The chemical problem on this face of Ribonuclease D from Hyphomicrobiales is that greasy and charged groups sit side by side. Its helices mix leucine, methionine and tryptophan with lysine, histidine and glutamate, so a binder has to cover nonpolar surface without stranding a charge.

The target sequence: MRRGVDRDPATLPKLDKPRGNGNTGATVELLKVLLRMTSEKHAVASKVIATVDDLEQIAADDEADVAAMHGWRRELFGESALALKHGKLALAIEKGRVIGTERK

The starting binder, a nanobody: QVQLVESGGGLVQPGGSLRLSCAASGFTLSSYMMGWFRQDPGKEREFVAALFPRSGSAAYADSVKGRFTISRDNAKNTLYLQMNNPKPEDTAVYYCARGDYSSPLSIFNGYYYWGQGTQVTVSS

Co-folded model of the target and the binder:
Amino acid sequence: MRRGVDRDPATLPKLDKPRGNGNTGATVELLKVLLRMTSEKHAVASKVIATVDDLEQIAADDEADVAAMHGWRRELFGESALALKHGKLALAIEKGRVIGTERK
Amino acid sequence: QVQLVESGGGLVQPGGSLRLSCAASGFTLSSYMMGWFRQDPGKEREFVAALFPRSGSAAYADSVKGRFTISRDNAKNTLYLQMNNPKPEDTAVYYCARGDYSSPLSIFNGYYYWGQGTQVTVSS
């Protein structure tokens, strides 16, 4: 009485760490640029508006329940963050400055 | 025709209180982001507080949070800054400013209208 078959899928190799979205890291970096632009434009410190953890959650979920998506933080930043995520706002460089532009 | 006129500055003792006013004309104050800034001679203006029209909530610089309160009186079209427990480092010229909500996205808006300023001096 013996078994000679490999029936355990748990022994299969795993290539990478768990994630939800293949490009969330790049999205977070764009959100960081937007946060810096917002902070400089409105003279409000970035850390008061959003943390990196807030940005990571926003990147993964439009309905993220983080401080940056409520109240004045949403008015100042969160609405623009959603616009950027969904291609309604783009970031570009023009004459050596990072700018925002609306997209259709 | 947009005008912002600050008043209520003066000398105040540390630990006392002072209330600044900004009378607005030529626009409805509650429809715009409104802010208070302060400046020492030869330095850049520093953010103090802002009041946001849609949420009705306020943002504060860390240096004043818990001590200063921004508010408005819509009937008088007037913005206020209540300065409680002022410190010598709060000595500055204080300016009222209006943001421009020409776009629903804040990245396209900025502070374009400023008052003449009112001096606040906190004695040591």

Numbering runs sequentially along each chain, with no antibody scheme. All structures and effects here come from computation, and none from experiment.

At the start, the binder's CDR2 sits against the target's W72 and E75, while CDR3 reaches target H42 and a nonpolar patch around L34, M37 and L89. Framework residues F37 and F47 cover the target's A43.

Trial 1 is R54K+S57Y, and the predicted binding call is a loss. In CDR2, R54 has a salt bridge to target E75, and S57 hydrogen-bonds to the backbone of target W72. Lysine keeps the charge but changes its geometry, and tyrosine is much larger than serine. Either could be responsible, and the variant cannot be placed reliably.

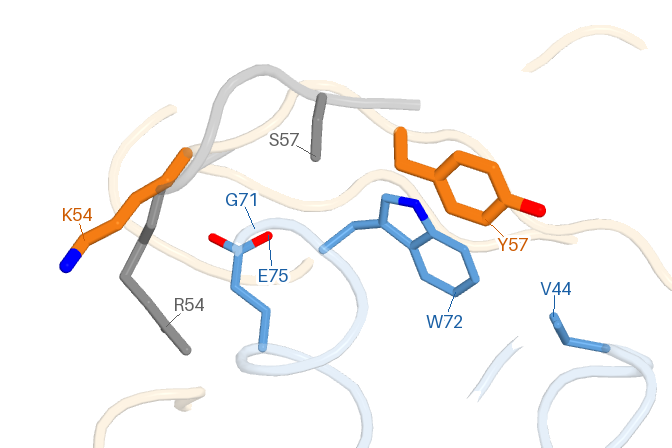
R54K+S57Y near target V44, G71, W72 and E75, with old side chains gray, new ones orange and target residues blue. Throughout, dashed lines are the polar contacts of just the one model drawn; the text goes by what most predictions agree on, which may be fewer bonds.

Trial 2 is Y111K, and should it be made, recognition of the target is predicted to improve. In CDR3, Y111 only grazes target H42, and lysine finds no steady partner, so the gain looks indirect. The loop seems to resettle: F108 reaches target M37, the G110 backbone hydrogen-bonds to target K41, and Y112 bonds to H42. Meanwhile L105 leaves target A83, and S106 loses its bonds to target H42 and L76. This becomes the best design so far.

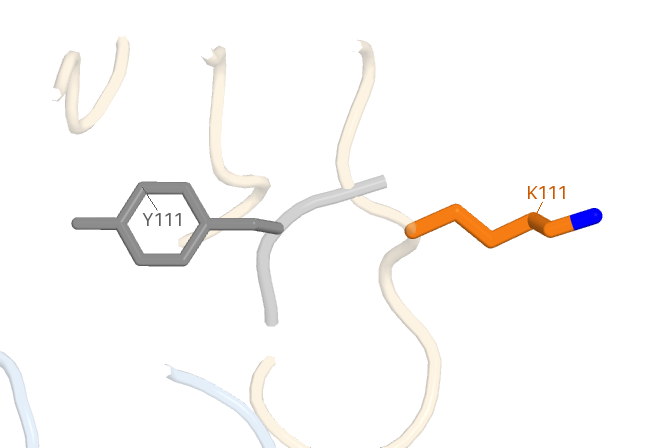
Y111K, with the old binder laid onto the new pose and no target residue close enough to draw.

Trial 3 is Y101R+Y112G, which is modelled as a far weaker binder. Both CDR3 tyrosines lie against target H42 and hydrogen-bond to it, and the variant has no dependable placement. Removing both rings may leave the histidine poorly held, though the edits cannot be judged separately.

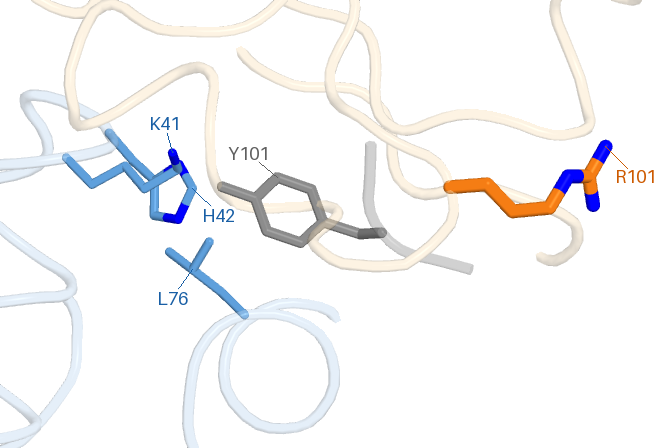
Y101R near target K41, H42 and L76, with the variant laid onto the earlier pose.

For trial 4, P53S+S55G, the predicted call is a large loss. P53 only brushes target E75, but S55 touches target G71 and bonds to E75 through both backbone and side chain. No trustworthy complex emerges. Losing a proline and gaining a glycine may make CDR2 too floppy.

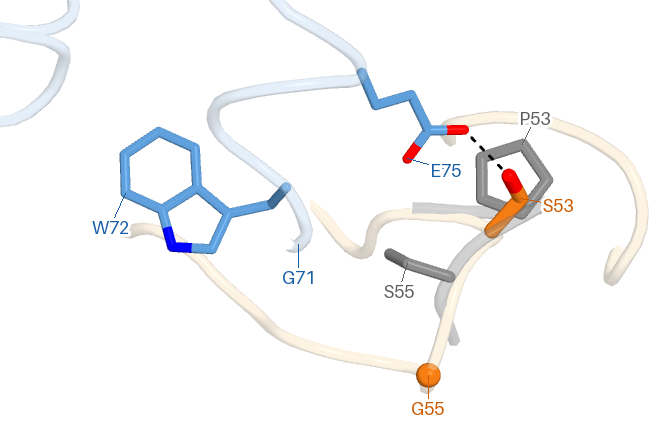
P53S+S55G beside target G71, W72 and E75.

With S55W+F108G in trial 5, recognition is expected to deteriorate sharply. Tryptophan puts bulk where serine bonds to target E75, while glycine removes the ring covering target L34, M37, L89 and G100. Crowding, lost burial or both could explain why the binder's position becomes uncertain.

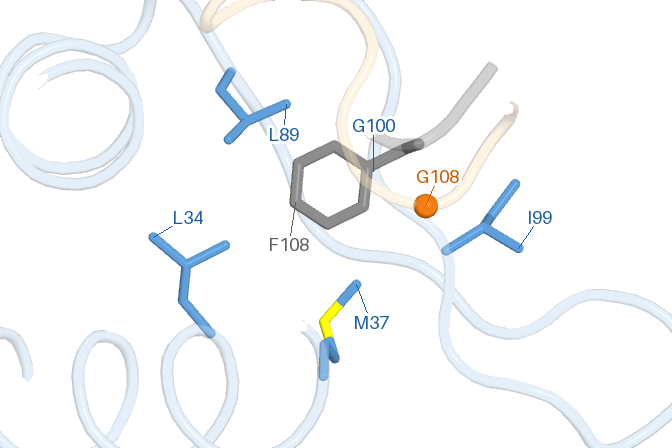
F108G against target L34, M37, L89, I99 and G100.

Trial 6, S55D+I107R, again models as a far weaker binder, with no reliable arrangement to inspect. Aspartate brings a negative charge beside target E75. I107 by now sits only loosely near target K41, H42 and L76, and a long, charged arginine may fit poorly there.

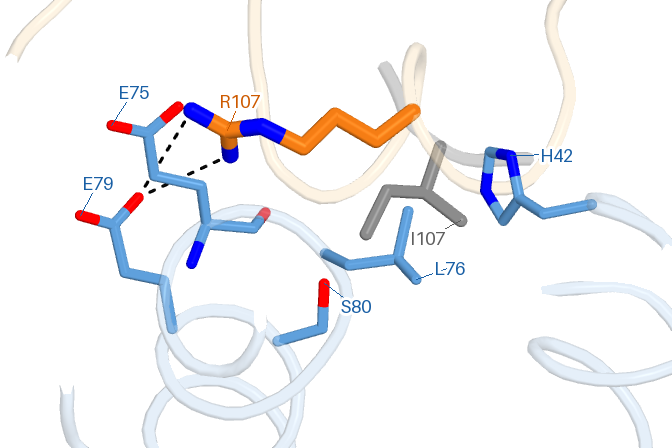
I107R among target H42, E75, L76, E79 and S80.

The predicted call for trial 7, S55P+L105W, is a large loss. Proline has neither the hydroxyl nor the backbone NH that serine can offer target E75. Tryptophan enlarges a CDR3 residue already resting against target L89 and E102. The docking is too uncertain to show which matters.

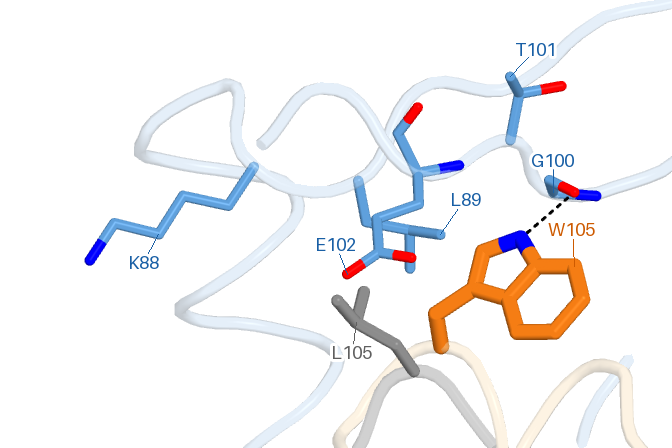
L105W near target K88, L89, G100, T101 and E102.

Should trial 8's A59W+Y101N be made, recognition is predicted to deteriorate. A59 in CDR2 lies against target W72, where a second indole may not fit, and asparagine gives up the ring that Y101 sets against target H42. The variant has no convincing placement, so both explanations stay tentative.

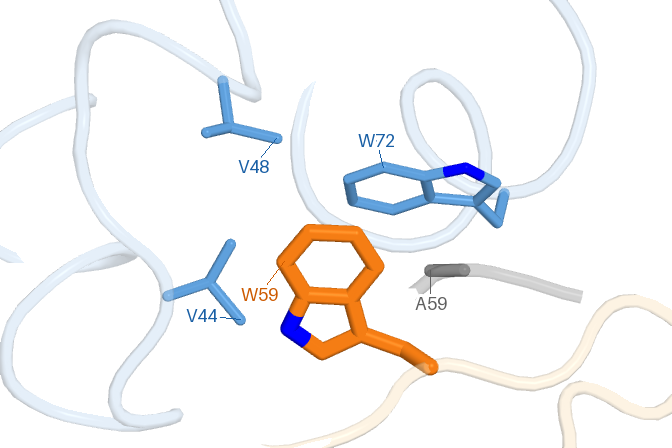
A59W near target V44, V48 and W72.

Trial 9 is L105D alone, seemingly a weaker binder in the model. Leucine touches target L89 and E102, whereas aspartate loses L89 and sits against target T101 and E102. Trading a nonpolar contact for neighbouring negative charges is the likely cost.

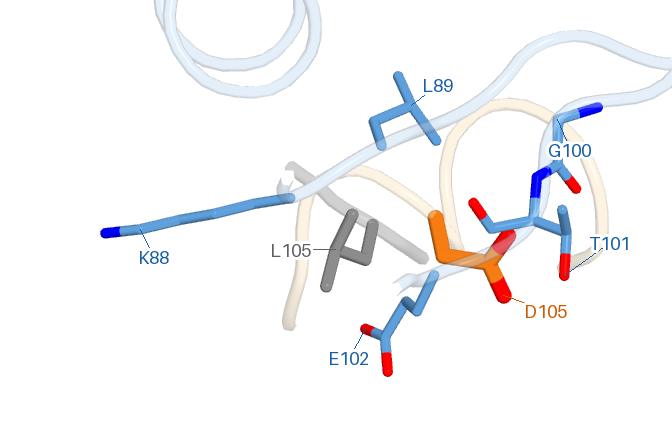
L105D near target K88, L89, G100, T101 and E102.

Trial 10, P104S+Y112H, draws a predicted loss. P104 in CDR3 rests on target E79 and S80, with a backbone hydrogen bond to S80, while serine holds no steady contact. Histidine at 112 loses tyrosine's hold on target H42 and merely skims K41. Two footholds go together, so their shares of the loss are unknown.

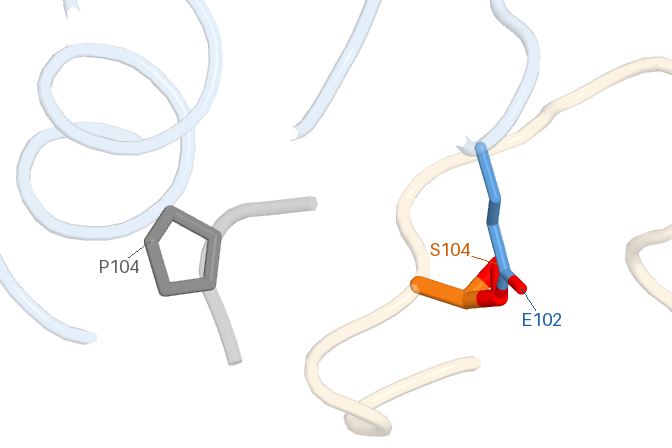
P104S with target E102, the old binder laid onto the new pose.

With S55R+A59L in trial 11, recognition is expected to fall steeply. Arginine might seem a natural partner for target E75, but it is far longer than the serine bonded there, and leucine adds bulk against target W72. The model cannot settle on a complex, perhaps because CDR2 is crowded.

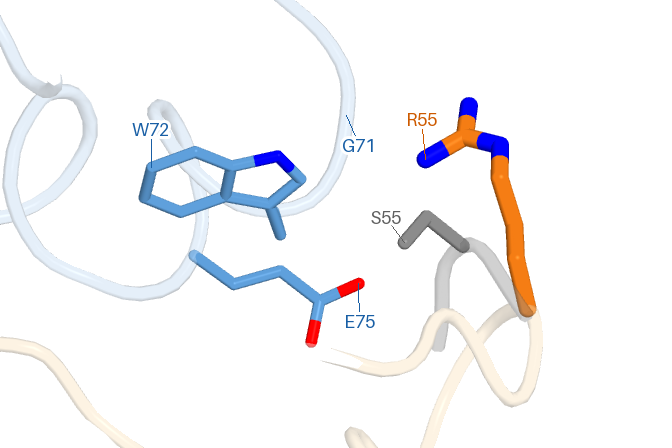
S55R beside target G71, W72 and E75.

The S55G+A58T variant of trial 12 is modelled as a far weaker binder and cannot be positioned with confidence. Glycine drops the side-chain bond to target E75, and threonine adds a branch at a CDR2 position only marginally touching target W72. Altered loop shape is a possible cause.

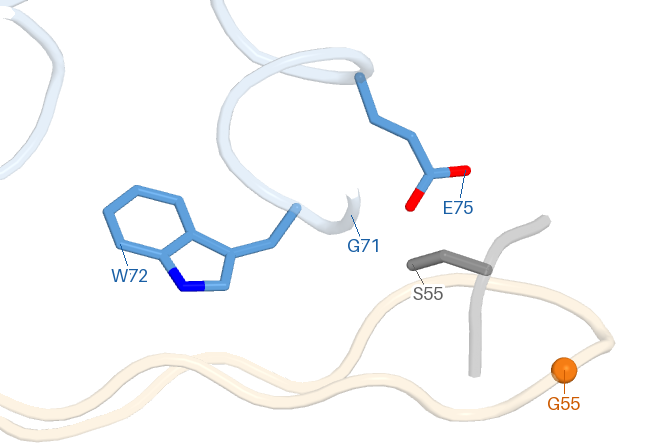
S55G near target G71, W72 and E75, with the variant laid onto the earlier pose.

For trial 13, D100S+Y101E, the predicted call is a gain. Neither the old nor the new residue at binder position 100 has a steady target contact, and glutamate at 101 gives up tyrosine's contacts with target H42. M33 in CDR1 now meets H42, while L105 loses target E102. These contacts do not explain the gain, but they show that Y101 is dispensable in this setting. Both edits join Y111K in the best design so far.

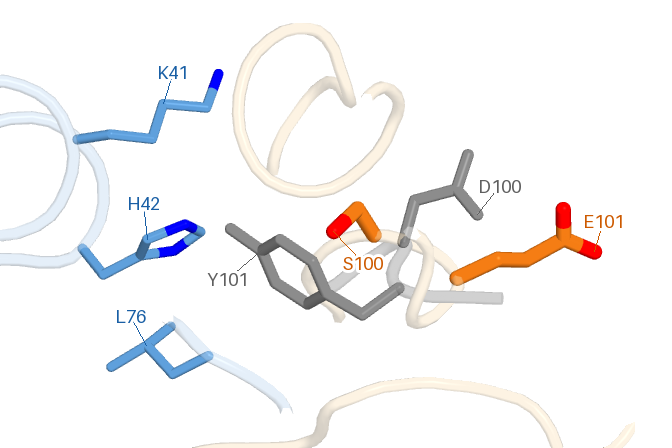
D100S+Y101E near target K41, H42 and L76.

Should trial 14's S55A+N109Y be made, recognition is predicted to continue about unaltered. Alanine loses the side-chain bond to target E75 but keeps the backbone one, and touches target G71 and W72. Position 109 in CDR3 exchanges a faint contact with target K41 for faint ones with target G100 and T101. L105 regains target E102, and S57 loses its bond to target W72. The hydroxyl of S55 thus appears optional here, but neither edit is carried forward.

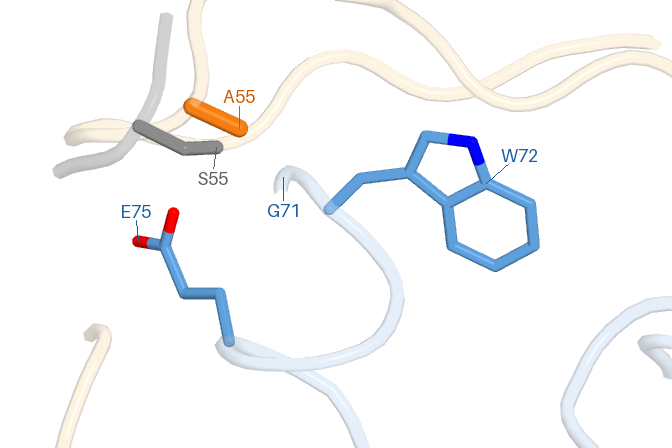
S55A beside target G71, W72 and E75.

Trial 15, M33I+F52L, is seemingly a stronger binder in the model. Isoleucine touches target H42 more lightly than methionine does, while leucine keeps phenylalanine's contacts with target W72, E75 and L76. S57 now reaches target G71, and L105 reaches target E102. The more compact side chains may let the loops sit closer, though neither earns the credit alone. The pair is added to the best design so far.

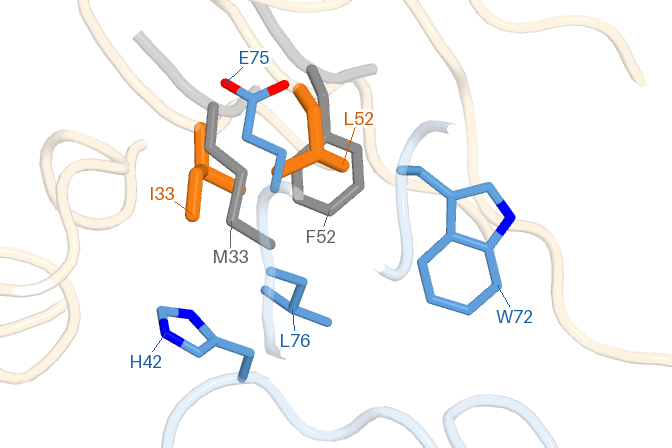
M33I+F52L against target H42, W72, E75 and L76.

The predicted call for trial 16, A59L+S102R, is a large loss. Leucine at 59 leaves target W72 for H42 and L76, and arginine loses the hydrogen bond from the binder's S102 to target E75 without finding another partner. The whole binder shifts, with F37 coming off target A43 and F47 off target V44. Larger residues apparently do not fit the earlier arrangement.

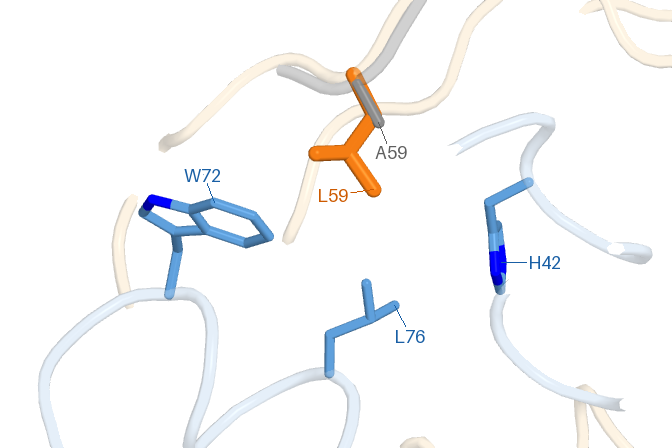
A59L near target H42, W72 and L76, with the old binder laid onto the new pose.

With R54Q+S100T in trial 17, recognition is expected to deteriorate greatly. R54 by now forms salt bridges with target E75 and E79, which neutral glutamine cannot do, while the binder's S100 only grazes target H42. No reliable complex results. The lost charge is the natural suspect, but threonine is not tested alone.

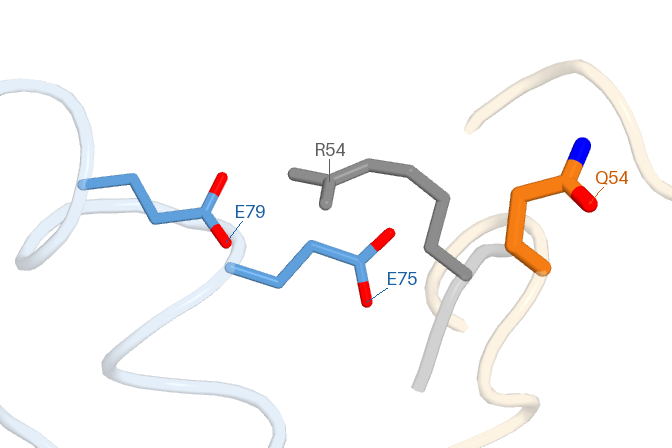
R54Q near target E75 and E79, with the variant laid onto the earlier pose.

The best design overall comes from trial 15 and carries M33I+F52L+D100S+Y101E+Y111K. It is predicted to bind far better than the start, with a confidently modelled interface.

Its sequence: QVQLVESGGGLVQPGGSLRLSCAASGFTLSSYIMGWFRQDPGKEREFVAALLPRSGSAAYADSVKGRFTISRDNAKNTLYLQMNNPKPEDTAVYYCARGSESSPLSIFNGKYYWGQGTQVTVSS

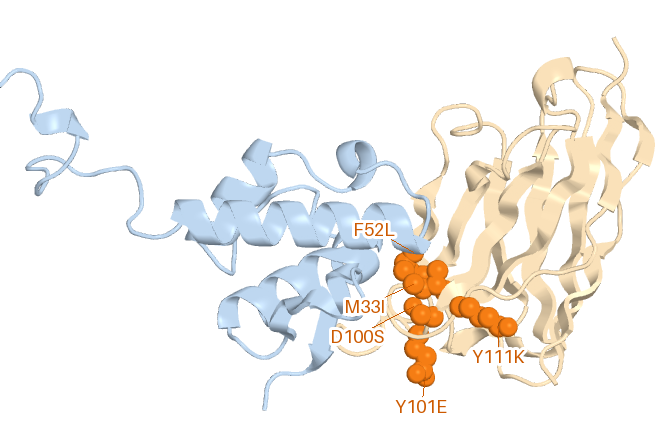
The final complex, with the target pale blue, the binder pale orange and side chains that differ from the start as orange spheres.

For this target, the predictions favor a binder that surrounds E75 with arginine at 54, which also reaches target E79, and small polar residues at 55 and 102. Alanine appears tolerable at 55. Target W72 is best met by leucine at 52 and small side chains at 57 and 59, with framework F37 and F47 covering the neighbouring target loop at A43 and V44.

In CDR3, the favored arrangement has proline at 104 against target E79 and S80, leucine at 105, and phenylalanine at 108 over target L34, M37 and T38. I107 and Y112 hold target H42, while the backbone at 108 and 110 bonds to target K41. Residues at the margins deserve attention too, since lysine at 111 helps without a steady contact of its own.

The clearest thing to avoid is a negative charge at binder position 105, next to target E102. Bulk at 55, 57 or 59, glycine or proline at 55, and loss of R54, F108 or Y112 also go with weaker predicted binding, although those warnings all rest on paired edits.